User: The target is ammonia monooxygenase, with this sequence: MSGFVRLSPVLERSGDKIFFECPGCQMLHGINVESDAYPRWTWNGSVDRPTFQPSVLVRYPWRLLASGEREQVTCHSFVTDGRIQFLDDCTHALAGQTVDLPELES

The starting nanobody, numbered sequentially along its chain, is: QLQLQESGPGLVKPSETLSLTCTVSGGFVSDGGYYWGWIRQPPGKGLEWIGHIDHSGTPEYNPSLENRVTISVDTSKNQFSLKLSSVTAADTAVYYCARGGYDDDTGIWTLYRGQGTLVTVSS

Co-folded model of the target and the binder:
């Protein structure tokens, strides 16, 4: 995996993976759309108004704090027709909202 | 809140070693399940992955650069670093430190990128 190729204002590709900016997490999420590796998302092929199926669920790795507590951050969304719909189980401020995918790099 | 801050010289002479440090706050380089890495963007070009290192100190490098790249971690300072030897003008780029993650239950990659620092290779 040697680099990223800009596909549109909202999508980049690196190898077999498509990346988009998640405005809830304020970082990129990447999904496999082309390789035989499991899991693989269905993509409508649109670079400007992407739809991916199934949902995108990110659970950031747990870490053990000095207190003995662990942290978990969850981002759960559907990307449909260039918009990202956040489900209510998200732990960030956009939980339950639908917004346009942001342009990569401002 | 996770923050990644690049630091190091903005100007490096040809044939010398480019050396950058990324300071992590709001997280720990020792956390399992994360990769700590470097990406660069030469002027007018796309982003290029340089390499990353996991919490155990195991690195993975871009094959095109692997002869010149060292990435290391310092858990006591909560930092990780990049050394790129024998630089030329082609190594002029904005350099980003980054945290990568992969959830093998869901198959999703995540990438958090720092603000970036320009390193110019010039005599």
């Amino acid at each position: 995996m040697s680099g990223f190729v800009r596909l549109s204002p909202v999508l980049e590709r690196s190898g077999d993976k498509i990346f988009f900016e998640c405005p809830g997490c304020q970082m990129l999420h990447g999904i496999n759309v082309e390789s035989d590796a499991y899991p693989r998302w269905t993509w409508n092929g649109s670079v400007d108004r992407p739809t991916f199926q199934p949902s995108v669920l990110v659970r950031y790795p747990w870490r053990l704090l000095a207190s003995g507590e662990r942290e978990q951050v969850t981002c759960h969304s559907f990307v449909t027709d260039g918009r990202i719909q956040f489900l209510d189980d998200c732990t960030h401020a956009l939980a339950g909202q639908t917004v346009d995918l942001p342009e990569l790099e401002s | 809140q996770l923050q990644l801050q690049e630091s190091g010289p903005g100007l490096v002479k040809p044939s010398e070693t480019l050396s950058l440090t990324c300071t992590v706050s709001g997280g720990f380089v020792s956390d399992g399940g994360y990769y700590w890495g470097w990406i660069r963007q030469p002027p007018g070009k796309g982003l290029e992955w340089i390499g990353h290192i996991d919490h155990s100190g195991t690195p993975e490098y871009n094959p095109s650069l692997e002869n010149r790249v060292t990435i290391s971690v310092d858990t006591s300072k909560n930092q990780f670093s990049l050394k790129l030897s024998s630089v030329t003008a082609a190594d002029t780029a904005v350099y980003y430190c980054a945290r990568g993650g992969y959830d093998d239950d869901t198959g999703i990659w995540t990438l958090y990128r720092g603000q970036g620092t320009l390193v110019t290779v010039s005599s």

Advisor: All structures and binding effects discussed here are inferred by computation, not observed in experiments.

User: Should W109Y be considered a gain-of-binding variant?

Advisor: Yes, it is predicted to gain binding. In the binder's CDR3, Trp109 rests against target Lys17, Phe19 and Gly30, with a backbone hydrogen bond to Gly30. Tyrosine keeps all of this with a smaller ring. Elsewhere, binder Ile108 reaches target His29, and target Arg70 gains packing with binder Phe28 and a salt bridge with binder Asp31. The smaller ring may let the binder settle differently. W109Y joins the baseline.

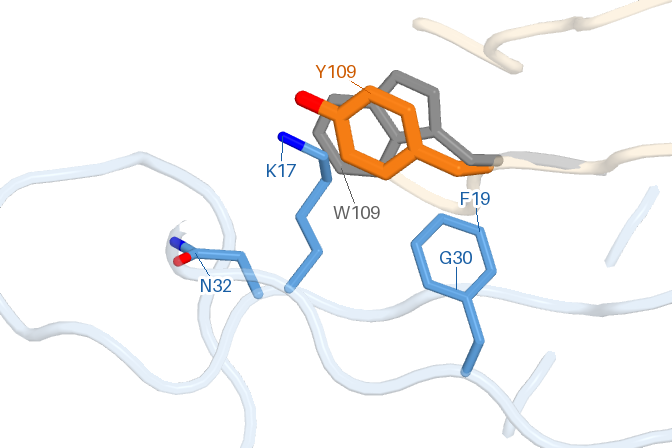
W109Y, with the old side chain in gray, the new one in orange, and target Lys17, Phe19, Gly30 and Asn32 in blue. Only one of the repeated predictions is pictured each time, with dashes for its possible hydrogen bonds; the description keeps to bonds found in a majority of the models.

User: Evaluate the effect of T110S on affinity for the target.

Advisor: Predicted affinity decreases. Binder Thr110, in CDR3, packs against target Val58 and Tyr60, whereas serine hydrogen-bonds to target His29 and Tyr60. Binder Phe28 and Asp31 also shift from target Arg70 to Trp62. Serine lacks threonine's methyl group, and the new polar contacts apparently do not repay the lost packing. The baseline keeps Thr110.

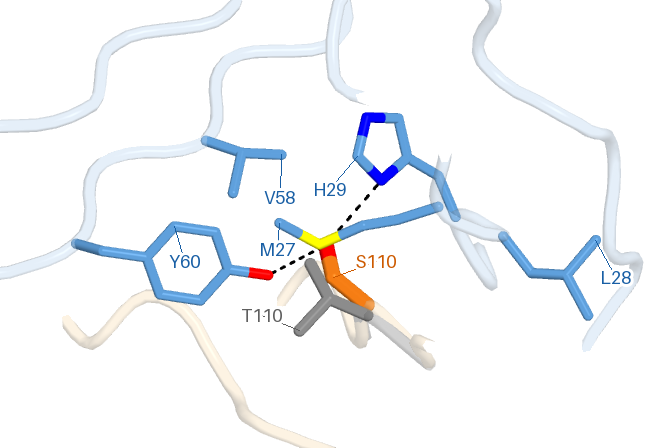
T110S beside target His29, Val58 and Tyr60.

User: Would you expect I108V to help this binder engage the target?

Advisor: Yes, it is expected to help. Binder Ile108 sits in CDR3 against target His29, Trp41, Val56 and Val58. Valine keeps the last three and touches target Ile31 in place of His29. Both side chains are branched and hydrophobic, so this mostly nonpolar patch may simply fit the shorter one better. I108V is carried forward alongside W109Y.

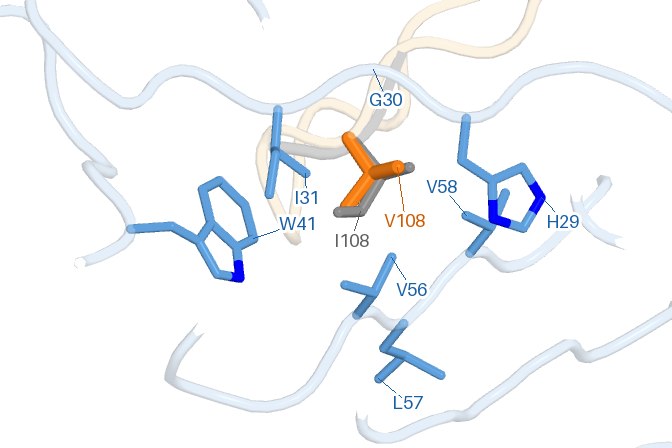
I108V among target His29, Ile31, Trp41, Val56 and Val58.

User: Does Y109W improve complementarity at the interface on this baseline?

Advisor: No, modelled binding worsens. The restored tryptophan meets the same target residues as tyrosine, Lys17, Phe19 and Gly30, and retains the backbone bond to Gly30. The contacts do not explain the difference, though the result agrees with the first trial. Tyr109 stays in the baseline.

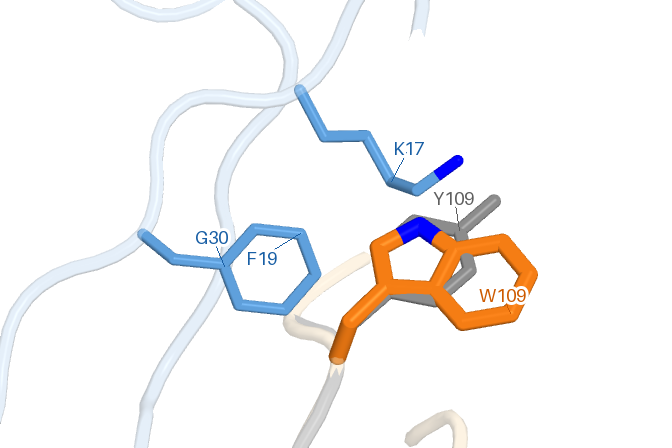
Y109W next to target Lys17, Phe19 and Gly30.

User: If the Y109E variant were made, would it lose grip on the target?

Advisor: Yes, its grip is predicted to loosen. Glutamate preserves the contacts with target Phe19 and Gly30, including the backbone bond, and turns the packing against target Lys17 into a salt bridge. Another salt bridge appears between binder Asp105 and target Arg59. An aromatic ring seems to be worth more here than these charge pairs, perhaps because charged groups must shed water to enter an interface. The swap is not kept.

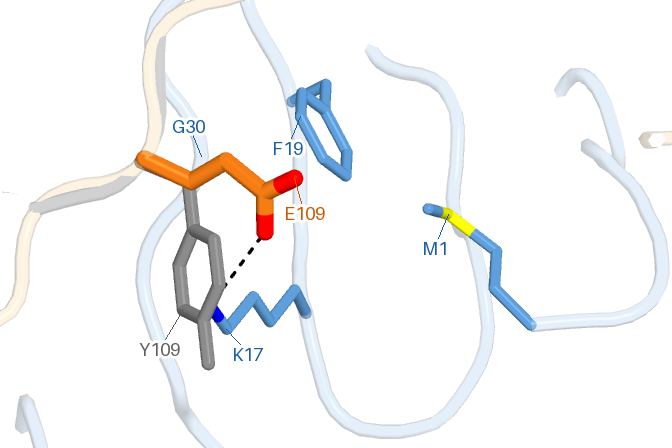
Y109E with target Met1, Lys17, Phe19 and Gly30.

User: What consequence does L111W have for binding?

Advisor: Computed binding becomes much weaker. Binder Leu111, in CDR3, lies against target Phe4 and Leu28 and pairs its backbone with Leu28. Tryptophan holds these contacts and also reaches target Met1. However, the salt bridge from binder Arg113 to target Glu12 disappears, while one forms from binder Asp105 to target Arg59. The bulky ring may displace the neighboring framework. The baseline retains leucine.

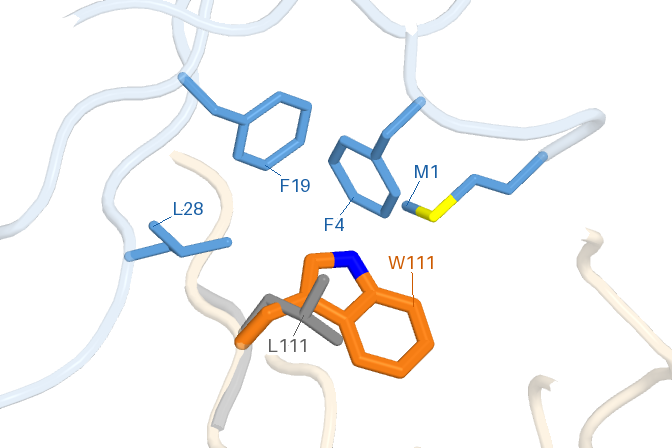
L111W near target Met1, Phe4, Phe19 and Leu28.

User: Should Y112W be considered a gain-of-binding variant?

Advisor: No, a large loss of binding is predicted. Binder Tyr112, at the end of CDR3, leans on target Met27. Tryptophan touches both Met27 and Gln26 of the target, and binder Thr110 also gains contact with that methionine. These added contacts leave the loss unexplained, although the larger ring may be hard to accommodate. Tyrosine stays.

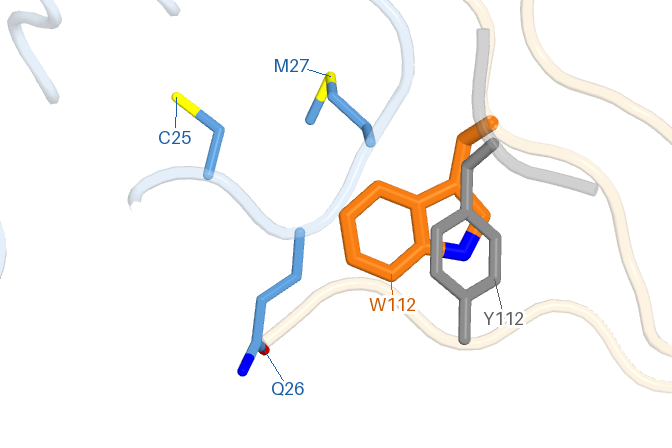
Y112W alongside target Cys25, Gln26 and Met27.

User: Evaluate the effect of T106E on affinity.

Advisor: Affinity is predicted to decrease. Binder Thr106, in CDR3, packs against target Leu57 and hydrogen-bonds to its backbone. Glutamate keeps the packing and forms a salt bridge with target Arg59, but the hydrogen bond is gone. A short hydroxyl side chain fastened to the backbone may anchor the loop better than a long, flexible charged one. The baseline is unchanged.

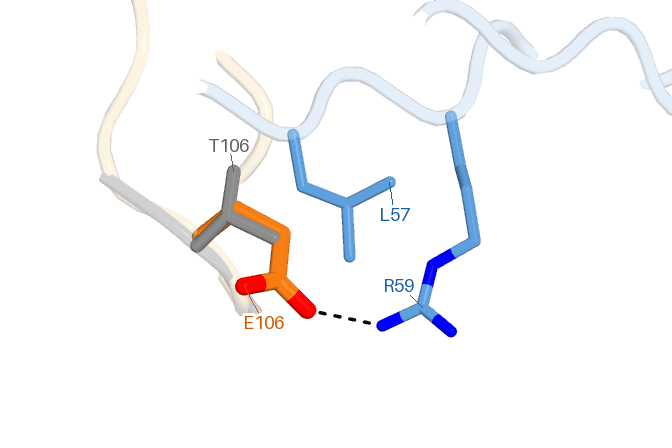
T106E beside target Leu57 and Arg59.

User: Would you expect G26M to help the binder engage the target?

Advisor: No, predicted engagement seems unaffected. Binder position 26 lies in CDR1, where neither glycine nor methionine makes a lasting contact with the target. The added hydrophobic side chain apparently has no target surface to bury itself against, and the swap is not carried forward.

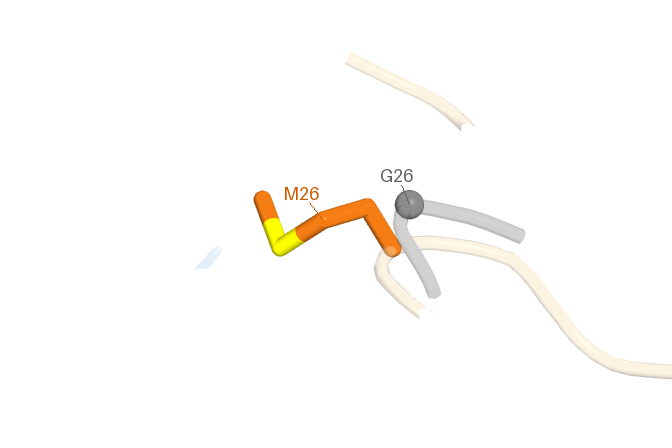
G26M, with no target residue close enough to be drawn.

User: Does D103M improve complementarity at the interface?

Advisor: No, computed binding worsens. Binder Asp103, in CDR3, hydrogen-bonds to the backbone of target Arg59. Methionine gives that up to lie against target Val58 and Tyr60, and binder Tyr34 loses touch with target Pro61. Farther away, binder Trp49 meets target Ser2, and hydrogen bonds form from binder Gln41 to the backbone of target Ser106 and from binder Tyr102 to target Lys17. These scattered changes suggest that the binder shifts once a polar anchor is removed. Aspartate stays.

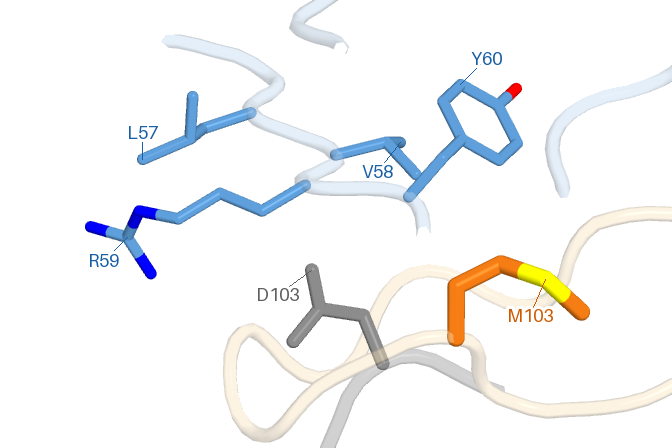
D103M with target Leu57, Val58, Arg59 and Tyr60.

User: If the G101F variant were made, would it lose grip on the target?

Advisor: No, its grip is predicted to tighten. Binder Gly101, in CDR3, has no consistent target contact, whereas phenylalanine stretches along target Val58, Arg59, Tyr60 and Pro61. Nearby, binder Val108 exchanges target Ile31 for Leu57, and binder Thr110 picks up target Met27 and His29. The ring probably covers surface that glycine leaves bare, without costing the neighboring hydrogen bonds. G101F joins I108V+W109Y in the baseline.

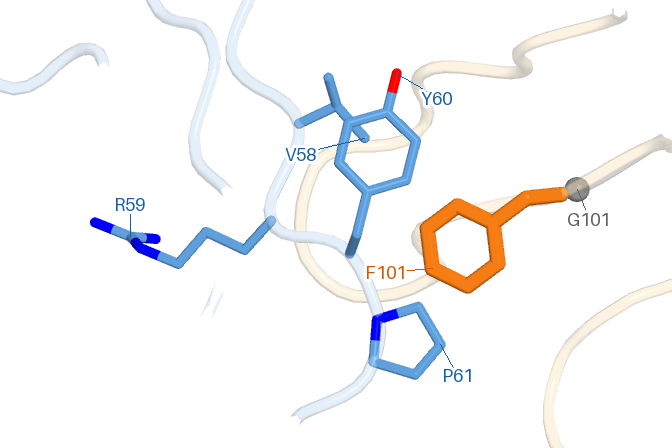
G101F alongside target Val58, Arg59, Tyr60 and Pro61.

User: What consequence does G107S have for binding?

Advisor: Essentially none is predicted. Binder Gly107, in CDR3, only grazes target Gly30, Pro39 and Trp41. Serine makes fuller contact with Trp41, while binder Val108 loses contact with target His29. The gain and loss may cancel, and the baseline keeps glycine.

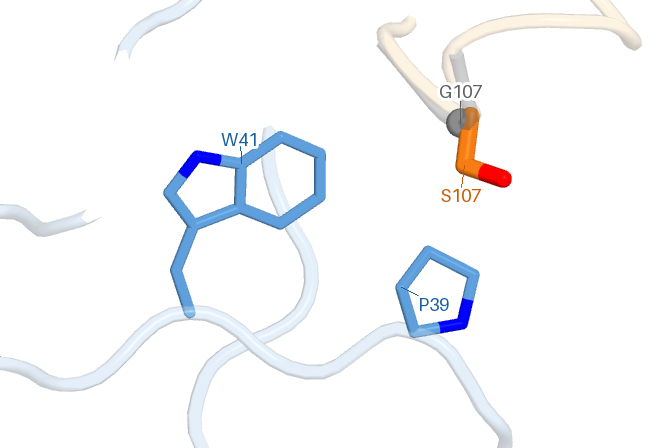
G107S near target Pro39 and Trp41.

User: Should T106I be considered a gain-of-binding variant?

Advisor: No, it is expected to lose binding. Isoleucine is branched like threonine but has no hydroxyl. It gives up both the hydrogen bond and the packing with target Leu57 and rests on target Arg59 instead. Binder Asp103 also loses its bond to that arginine's backbone, and binder Val108 and Thr110 part from target Leu57 and Met27, respectively. The hydroxyl thus seems to help position the surrounding loop, and threonine stays.

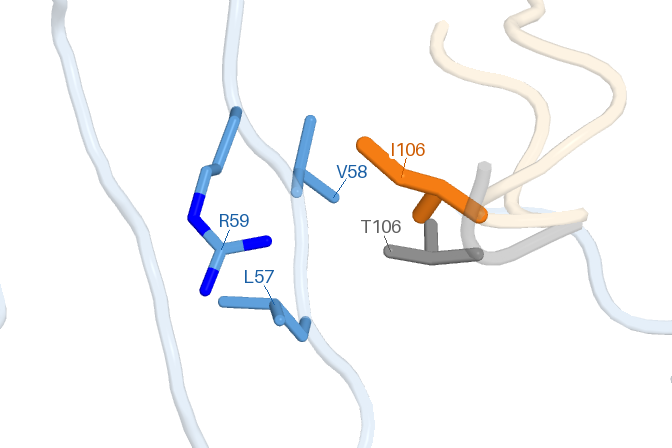
T106I next to target Leu57, Val58 and Arg59.

User: Evaluate the effect of T110R on affinity.

Advisor: Predicted affinity falls sharply. In the baseline, binder Thr110 is nestled among target Met27, His29, Val58 and Tyr60. The arginine variant cannot be placed reliably on the target, so its contacts are unknown. A long, charged side chain plausibly does not fit this space, but there is no dependable structure to confirm that. The swap is dropped.

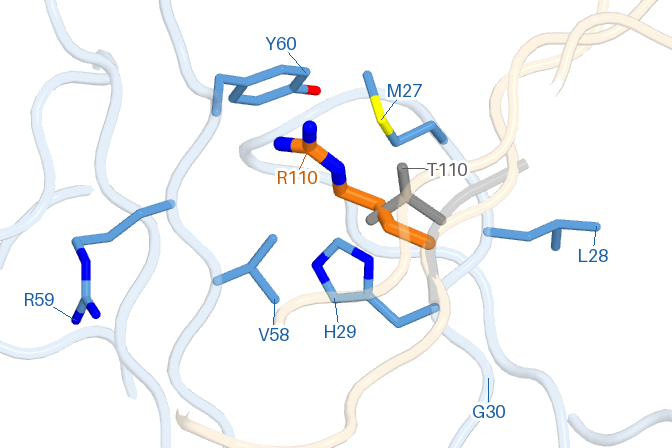
T110R with target Met27, His29, Val58 and Tyr60.

User: Would you expect F28Y to help the binder engage the target?

Advisor: No, modelled engagement stays about the same. On this baseline, binder Phe28 in CDR1 has no persistent contact with the target, and neither does tyrosine. The extra hydroxyl appears to find no partner across the interface, so the baseline stands.

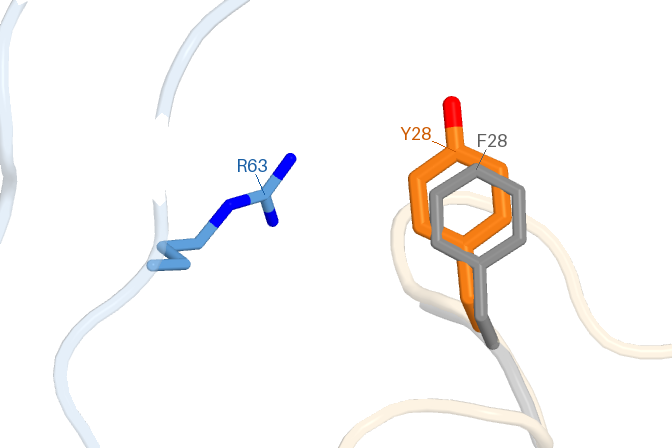
F28Y shown with target Arg63.

User: Does T106Y improve complementarity at the interface?

Advisor: No, binding is predicted to worsen. Tyrosine lies against target Leu57 and Arg59 but lacks threonine's hydrogen bond to the Leu57 backbone. Binder Phe101 loses contact with target Arg59, and binder Val108 moves from target Leu57 to Ile31. Tyrosine's hydroxyl probably sits too far out to do the same job. Glutamate, isoleucine and tyrosine all forfeit this bond, which points to it as the reason threonine is preferred and kept.

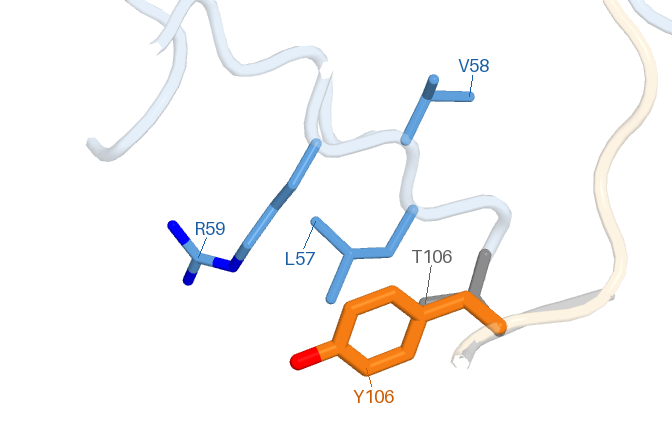
T106Y beside target Leu57, Val58 and Arg59.

User: If Y109W were made now that the binder carries Phe101, would it lose grip?

Advisor: No, its predicted grip stays about the same. Binder Tyr109 now touches target Met1 as well as Lys17, Phe19 and Gly30. Tryptophan loses only Met1 and keeps the backbone bond to Gly30. Tyrosine's earlier advantage therefore seems to depend on the rest of the loop, for reasons the contacts do not reveal. It remains in the baseline.

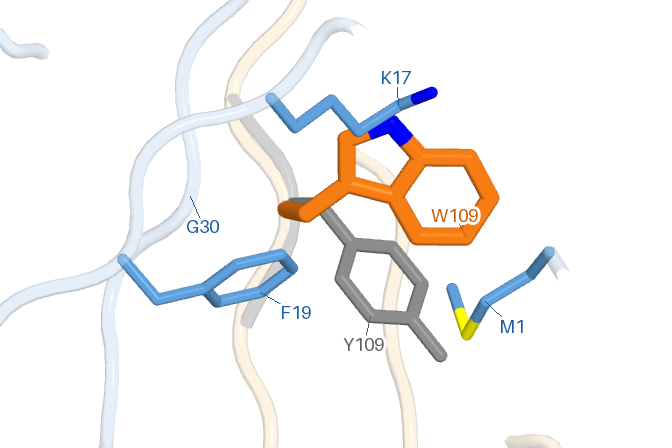
Y109W among target Met1, Lys17, Phe19 and Gly30.

User: What consequence does L111P have for binding?

Advisor: Modelled binding becomes weaker. Proline retains the packing and a backbone bond with target Leu28, but touches target Phe19 instead of Phe4. Binder Val108, Tyr109 and Thr110 lose their packing against target Leu57, Gly30 and Met27, respectively, although binder Leu2 gains contact with that methionine. Proline's rigid ring may distort this stretch of CDR3. Leucine is kept.

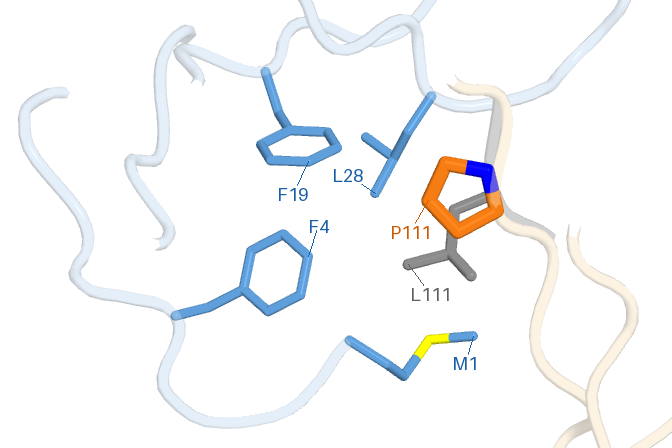
L111P near target Met1, Phe4, Phe19 and Leu28.

User: Should T110E be considered a gain-of-binding variant?

Advisor: No, it is predicted to lose binding. Glutamate still packs against target His29, Val58 and Tyr60, and adds hydrogen bonds to His29 and Tyr60. It loses target Met27, however, and binder Val108 separates from target His29 and Leu57. As with serine, new hydrogen bonds do not bring a better result, and here enclosing a charge may add to the cost. The baseline keeps threonine.

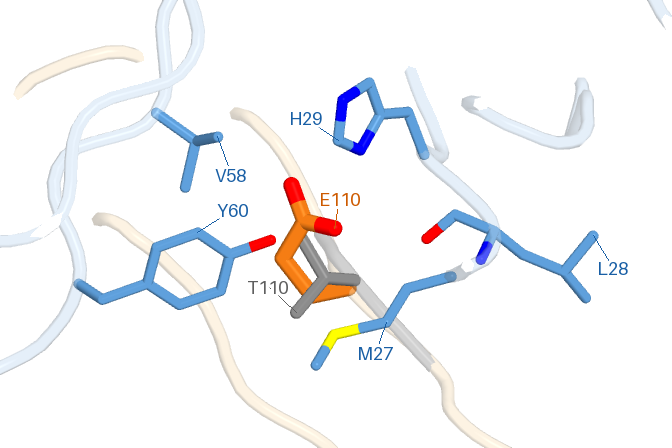
T110E among target Met27, His29, Val58 and Tyr60.

User: Which design ranks best overall?

Advisor: G101F+I108V+W109Y, which is predicted to bind far better than the start. Its modelled interface is a confident one, and its sequence is: QLQLQESGPGLVKPSETLSLTCTVSGGFVSDGGYYWGWIRQPPGKGLEWIGHIDHSGTPEYNPSLENRVTISVDTSKNQFSLKLSSVTAADTAVYYCARGFYDDDTGVYTLYRGQGTLVTVSS

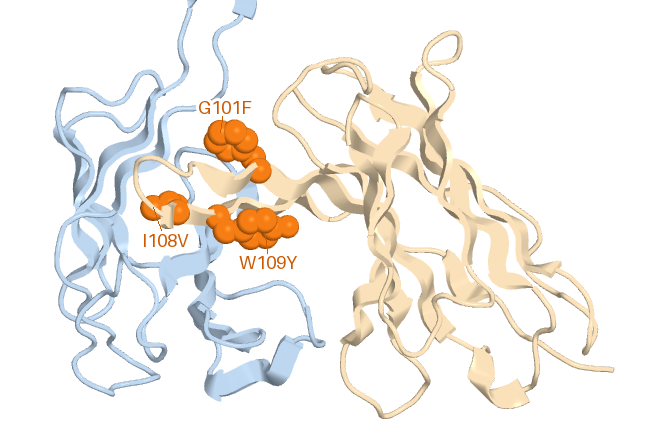
The whole final complex, with the target in pale blue, the binder in pale orange and the side chains of G101F+I108V+W109Y as orange spheres.

User: What does this target want from a binder?

Advisor: The predictions favor a CDR3 that hydrogen-bonds to the backbone of the target's strands and covers them with closely fitting side chains. Binder residues 109 and 111 pair backbone to backbone with target Gly30 and Leu28. Short polar side chains, binder Asp103 and Thr106, hold the backbone of target Arg59 and Leu57.

Around those anchors, the favored binder has phenylalanine at 101 to cover target Val58 through Pro61, valine at 108 for the hydrophobic patch at target Trp41, and compact threonine at 110. Binder position 109 suits an aromatic ring, with tyrosine matching or beating tryptophan. Leucine is preferred at 111, against target Phe4 and Leu28, and tyrosine at 112, against target Met27. Outside CDR3, binder Tyr34, Leu47, Trp49 and Arg113 meet target Pro61, Phe4, Met1 and Glu12, respectively, though no swap tests them directly.

The predictions argue most strongly against tryptophan at binder positions 111 and 112 and arginine at 110. They also disfavor proline at 111, serine at 110, glutamate at 109 or 110, and trading the hydrogen bonds at 103 or 106 for extra packing or a salt bridge.